Designing an antibody Fv against a MazF family transcriptional regulator

The target, a MazF family transcriptional regulator from Alphaproteobacteria (residues unprefixed): MTCKPGILVVVPFPFADLSFRKKRPVLALTFPDRYGDFIGLAITSVPTQENAMHLEPSDLIIGALPLPSWIRLDKVYTLGTESITRELAEVRPDVLVRIIRSTCAIVGLASAVTPL

The starting Fv (heavy chain H: and light chain L:, each numbered sequentially): VH: QVQLLESGGKLVKPGGSLRLSCAASGFSISMYLVIWIRQAPGKGLEWISYIDPANGSAIYADSLMGRFTISRDNAKNSLYLQMNSLRTEDTAVYYCARGRSFDDLDDSDDDDGMHWGQGTLVTVSS VL: DIVMTQSPLSLPVTPGEPASISCRSSQSYPKKRFTPVLEWYLQKPGQSPQLLIYLLDERDSGVPDRFSGSGSGTDFTLKISRVEAEDAGVYYCMQYRNYPRTFGGGTKVEIK

Predicted structure:
């Protein structure tokens, strides 16, 4: 299975103990590279205020998530498209841009500009 | 251990009011989707209300027509349902339930499953 | 609101035999490639309901593999490959495509 930026997919998730025992939704940020790898953001159903964005039903152009969900803007993963088991939803393009900008700011884009 | 305990169900007359309580233990009510679901005698399940965990906004099934108000008290780890202008069709067992959860970083909760209280019976009759 | 219609209303089954429960949605899920958020619940006699299946075909923790979900468009099915005595109860489907979430009317499975 393949992906594109803005698609919510389900993958066997690499938990902190590296177990991969459970499947979780992930937001794809990129197309697959030549090795079939894509970059994604983790999603949680636990209300998260820091470095997270709450995903409203109106933020989706198609599909749904089973639970109220937060995109973890600082939890970036490289994943293989062969791990994708299903597609759940697609976020609106303006929402995707906002997510990507927020993740970039967290990883240092904003701190590269020093005001006078 | 995860537990949900509903209380406050009783016999009330049509047009009356009643407040139901759901006491949660073993988890923080602010961290989960916690839901009121009802079941009229001999009938199916009806999802009726929850609080959006992101901002505390109340969400209701359209069938309630603004007669019910959901709220929570995070300090008491409790969910409430205020029912006004009660009608005979509101007669039901009212369940409090914790929705499924997932966490992107920790799989320490081996039971991602849904948890239900035992229910509390509300009877609306003359 | 999306209406979920279940059939049959009542299903007597001999232990060890398969069972199949149908759930029909009043609105189609928009594309087959996107997995419907459809769930199945069991309410055993005298008990609170329990979740069996989420995301169309994923078993909840502790649910035996004899339970399976499938479907697309408007038509969804729960199958029990070999019914056991403890499977008796009322089965409900529930959709979460749009607010509000809605349950089907229920299918009572009776062990004969």

All structures and binding effects were predicted by computer rather than measured.

1. The first step combined H:Asp52 to Ser, H:Leu105 to Pro, L:Thr35 to Tyr and L:Tyr99 to Phe. Predicted binding was reduced, and the starting design remained the incumbent. Previously, H:Asp52 sat near the like-charged Glu56, H:Leu105 grazed Phe15 and Arg72, L:Thr35 hydrogen-bonded to the Glu87 backbone, and L:Tyr99 lay against Pro57. The variant could not be placed reliably on the target, so the loss could not be traced to any one substitution.

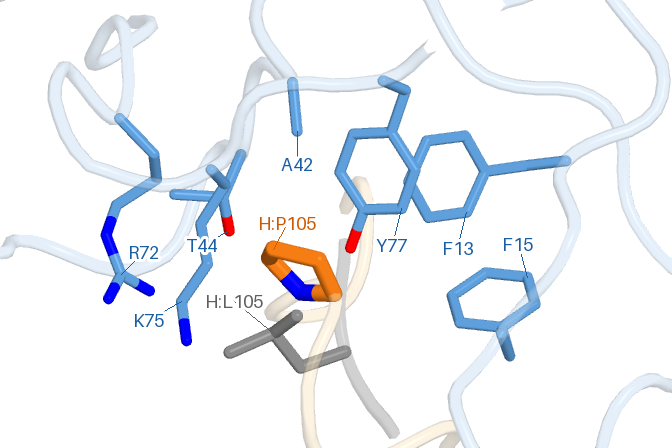
H:Leu105 to Pro near Phe13, Phe15, Arg72 and Lys75, with the old side chain in gray, the new in orange and target residues in blue. Only one of the repeated predictions is pictured each time, with dashes for its possible hydrogen bonds; the description keeps to bonds found in a majority of the models.

2. L:Arg33 to Gly, in CDR-L1, left predicted binding essentially unchanged and was not kept. The arginine had packed against Glu87 and formed a salt bridge with it, whereas glycine hardly reached it. Elsewhere, a hydrogen bond to Arg86 appeared and one to Pro66 vanished. The salt bridge seemed dispensable, as exposed ion pairs often are because water competes for both charges.

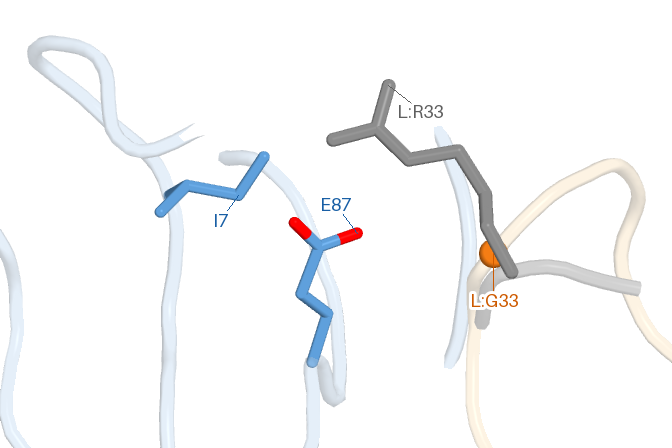
L:Arg33 to Gly, with Ile7 and Glu87.

3. H:Phe102 to Trp, paired with L:Tyr99 to Arg, improved predicted binding and gave a new incumbent. In CDR-H3, the tryptophan preserved the backbone hydrogen bonds to Thr44 and Ser45 and the packing against Arg24, Pro25 and Leu67. Its larger ring traded packing on Ile43, Thr44 and Ser45 for Pro66 and Leu88, while L:Arg99 lost touch with Pro57. Fuller occupation of a largely hydrophobic pocket was a plausible cause, although neither substitution was tested alone.

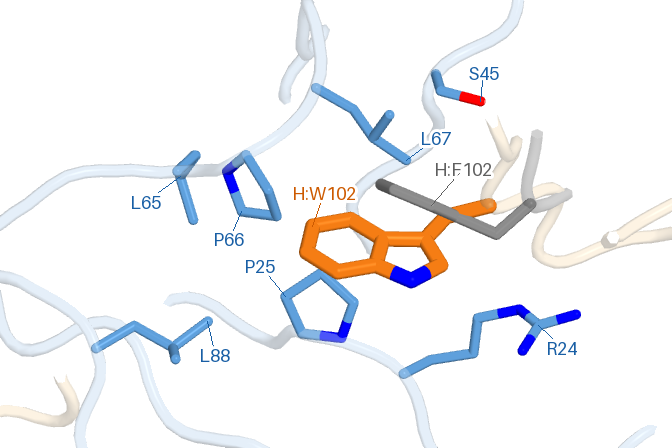
H:Phe102 to Trp among Arg24, Pro25, Pro66, Leu67 and Leu88.

4. With L:Thr35 to Tyr alone, predicted binding stayed about level, and the incumbent stood. Threonine had packed against Arg86 and bonded to the Glu87 backbone, but tyrosine made no lasting contact. New hydrogen bonds between H:Ser108 and Asp17 may have compensated, or the threonine contacts may have mattered little.

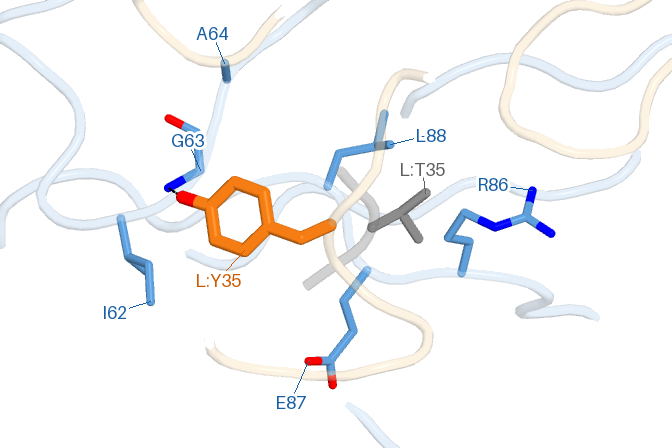
L:Thr35 to Tyr near Arg86, Glu87 and Leu88.

5. Next came H:Ser30 to Leu, L:Arg33 to Glu, L:Leu55 to Arg and L:Glu58 to Ser. Predicted binding fell sharply, and the set was discarded. No dependable complex emerged, but the old contacts suggested several hazards. L:Glu33 put a negative charge where arginine had paired with Glu87, L:Arg55 replaced a leucine nestled against Pro66 and Leu88, and L:Ser58 could not keep the salt bridges to Lys23 and Arg86. H:Ser30 had only brushed Pro47.

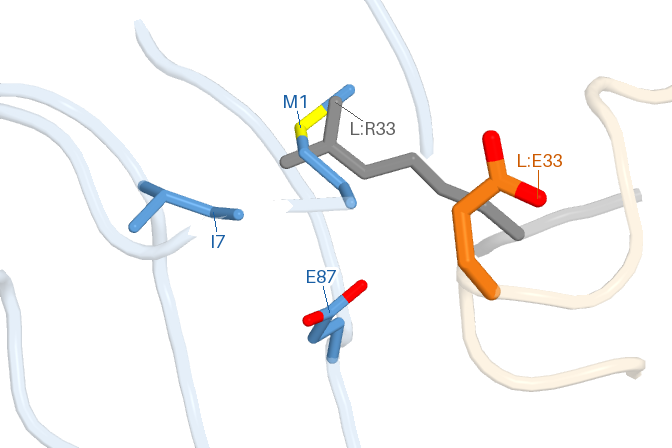
L:Arg33 to Glu, with Met1, Ile7 and Glu87.

6. H:Trp102 to Ile was expected to hurt binding badly and was rejected. The tryptophan had spanned Arg24, Pro25, Pro66, Leu67 and Leu88, whereas the isoleucine variant had no convincing bound position. Since phenylalanine had also supported a complex, the pocket appeared to need a broad aromatic ring, which a smaller, branched hydrophobic side chain could not replace.

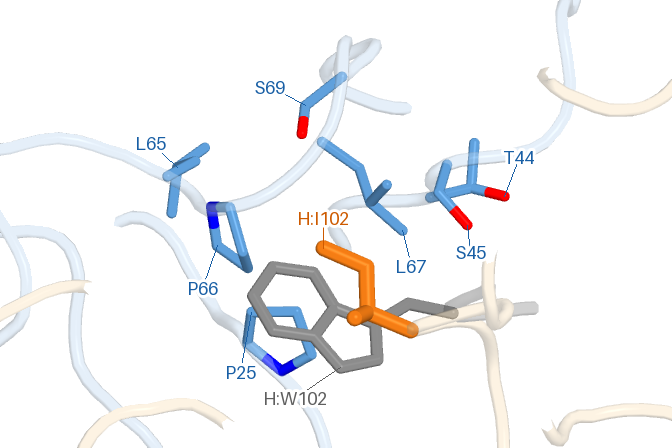
H:Trp102 to Ile near Pro25, Thr44, Ser45, Pro66 and Leu67.

7. H:Arg100 to Tyr was expected to help binding, and it joined the incumbent. Arginine had packed only against Leu67, while tyrosine also covered Pro66. Aromatic rings stack well on proline, and removing a positive charge near the target's basic Lys22 and Arg24 may have helped too.

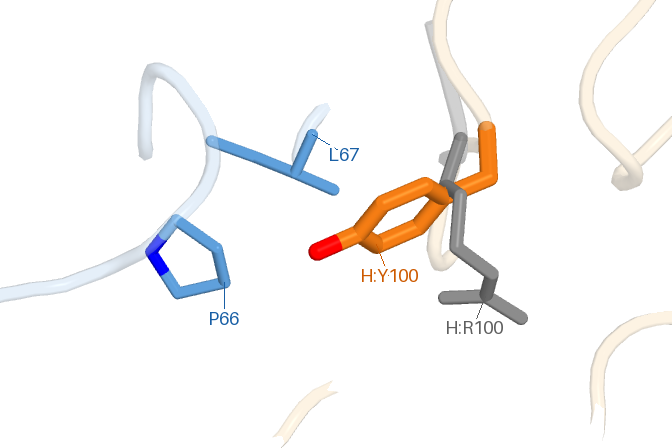
H:Arg100 to Tyr beside Pro66 and Leu67.

8. Lengthening H:Asp112 to Glu made no appreciable difference to predicted binding, so aspartate stayed. Glutamate maintained the salt bridges to Lys22 and Arg24 and added packing against Lys22. Meanwhile H:Asp107 lost its contacts with Phe15 and Arg21, possibly cancelling any gain.

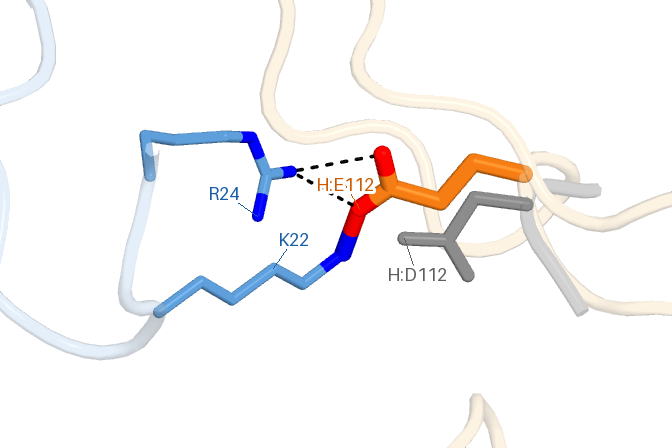
H:Asp112 to Glu, with Lys22 and Arg24.

9. Predicted binding improved with L:Pro36 to Ala, which was carried forward. Proline had made no persistent contact, but alanine packed against Arg86, and L:Tyr96 regained Leu65 and Pro66. Some contacts disappeared, including L:Lys31 with Ile62 and L:Thr35 with Arg86. Releasing proline's backbone constraint may have let CDR-L1 settle more comfortably.

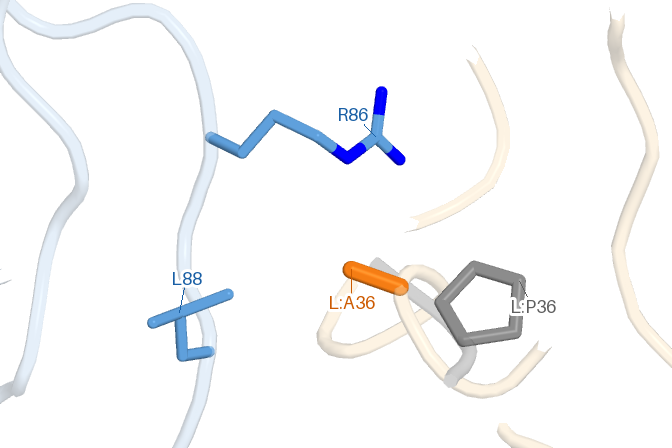
L:Pro36 to Ala near Arg86 and Leu88.

10. This step joined H:Tyr100 to Arg, H:Leu105 to Phe, L:Glu39 to Trp and L:Tyr96 to Phe. Predicted binding was greatly reduced, and none was retained. H:Arg100 gave up Pro66 and Leu67 and lay close to the like-charged Arg24, while L:Phe96 lost Ala64. New packing by H:Phe105 on Arg72 and Lys75, and by L:Trp39 on Pro66, did not compensate. Step 7 made the restored arginine a likely contributor, though not necessarily the only one.

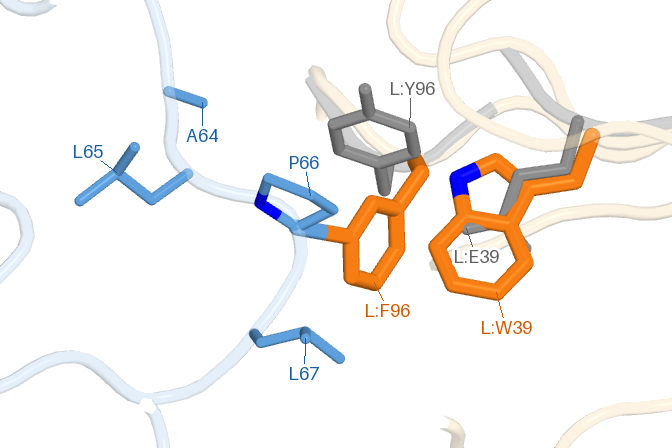
L:Tyr96 to Phe and L:Glu39 to Trp, with Ala64, Leu65, Pro66 and Leu67.

11. Together, L:Arg33 to Tyr and L:Leu56 to Met caused a large drop in predicted binding, leaving the incumbent in place. Tyrosine exchanged the Glu87 salt bridge for packing on Ile7, Ile62 and Glu87, methionine pressed closer to Arg86, and L:Phe34 lost Glu87. Glycine had been tolerated at L:33, so the missing salt bridge was an unlikely sole cause. The contacts did not explain a loss this large.

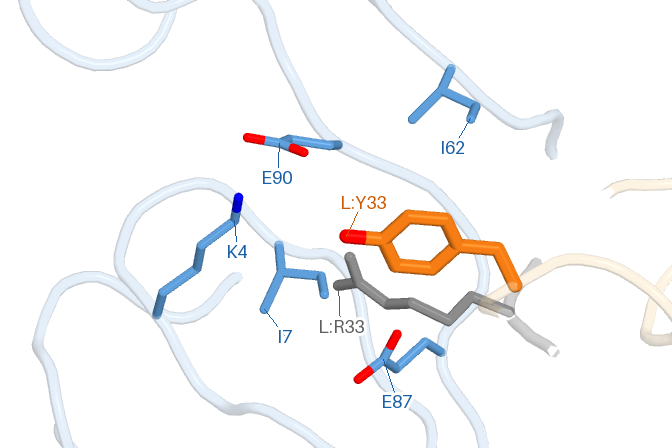
L:Arg33 to Tyr near Ile7, Ile62 and Glu87.

12. H:Asp112 to Glu was tried again on the current incumbent. Predicted binding was again about the same, and the substitution was set aside. Glutamate packed against Lys22 and kept that salt bridge but lost the one to Arg24, suggesting that the exact pairing mattered little.

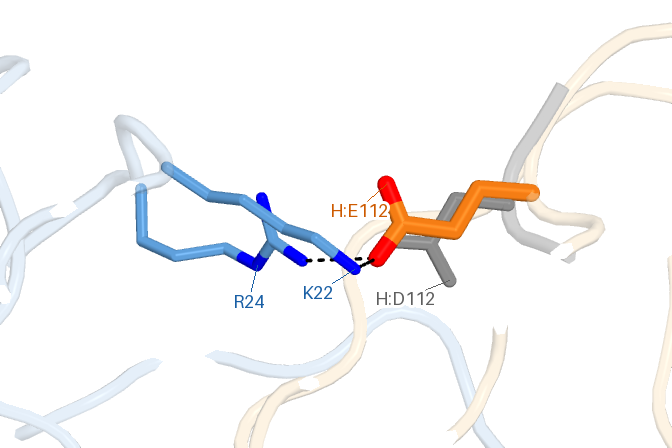
H:Asp112 to Glu beside Lys22 and Arg24.

13. H:Tyr100 to Gln, H:Asp104 to Pro, H:Leu105 to Gly and L:Tyr96 to Thr were introduced together. They were expected to weaken binding severely and were dropped. H:Gln100 swapped Pro66 and Leu67 for a hydrogen bond to Lys22, and L:Thr96 lost Ala64 and Leu65. H:Pro104 gained Phe13 but forfeited the Arg72 salt bridge, while H:Gly105 merely skimmed Phe15. Stripping aromatic cover from the Ala64 to Leu67 loop probably contributed, although the effects could not be separated.

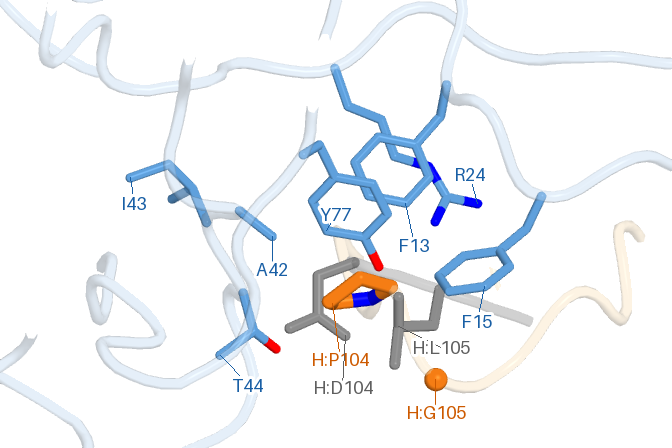
H:Asp104 to Pro and H:Leu105 to Gly near Phe13, Phe15, Ala42 and Thr44.

14. The combination of H:Asp103 to Pro, H:Leu105 to Pro, H:Asp112 to Glu and L:Asp60 to Glu improved predicted binding and became the incumbent. H:Pro103 kept the backbone hydrogen bond to Arg24 and added one to Thr44. H:Pro105 packed against Phe13, Arg72 and Lys75, where leucine had made only glancing contact, and H:Asp106 gained a salt bridge to Lys75. H:Glu112 lost its salt bridges but packed against Lys22, which the previously unengaged L:60 now reached as an ion partner. The prolines may have stiffened CDR-H3 in a suitable shape, but no single substitution could be credited.

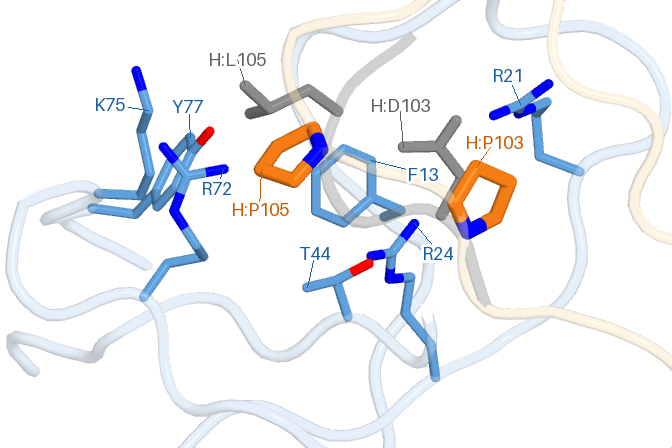
H:Leu105 to Pro and H:Asp103 to Pro, with Phe13, Arg24, Thr44, Arg72 and Lys75.

The design from step 14 was the best overall, with a confidently modelled interface and much better predicted binding than the start: VH: QVQLLESGGKLVKPGGSLRLSCAASGFSISMYLVIWIRQAPGKGLEWISYIDPANGSAIYADSLMGRFTISRDNAKNSLYLQMNSLRTEDTAVYYCARGYSWPDPDDSDDDEGMHWGQGTLVTVSS VL: DIVMTQSPLSLPVTPGEPASISCRSSQSYPKKRFTAVLEWYLQKPGQSPQLLIYLLDERESGVPDRFSGSGSGTDFTLKISRVEAEDAGVYYCMQYRNRPRTFGGGTKVEIK

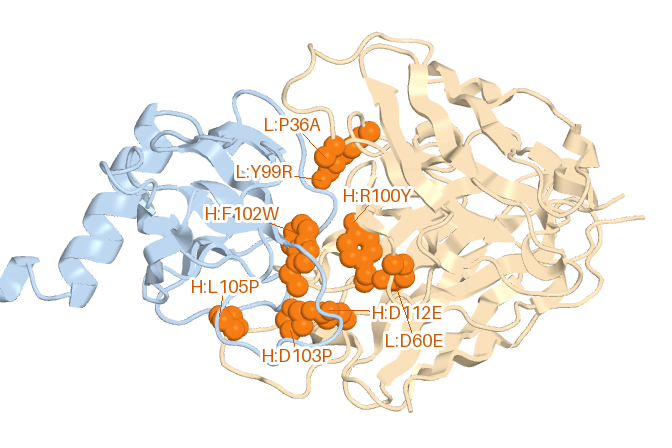
The final complex, with the target in pale blue, the binder in pale orange and side chains differing from the start as orange spheres.

Taken together, the predictions favored an aromatic core. H:102 needed a large ring, tryptophan in the best design, against Arg24, Pro25, Pro66 and Leu67, with its backbone bonded to Thr44 and Ser45. Tyrosines at H:100 and L:96 covered the Ala64 to Leu67 loop, supported by hydrophobic L:Leu55 on Pro66 and Leu88, while L:Phe34 rested on Ile62 and Leu88. Alanine was preferred to proline at L:36, and prolines at H:103 and H:105 were accommodated as part of a set.

Around this core, the favored design met the target's basic residues with acids: H:Asp104 and H:Asp106 at Arg72 and Lys75, and L:Asp57, L:Glu58 and L:Glu60 at Arg86, Lys23 and Lys22. Single substitutions at L:33, L:35 and H:112 changed little. The predictions argued against isoleucine at H:102 and arginine at H:100 and, less certainly, against disrupting the charge pairing at several sites at once or adding bulk at L:33 and L:56 together.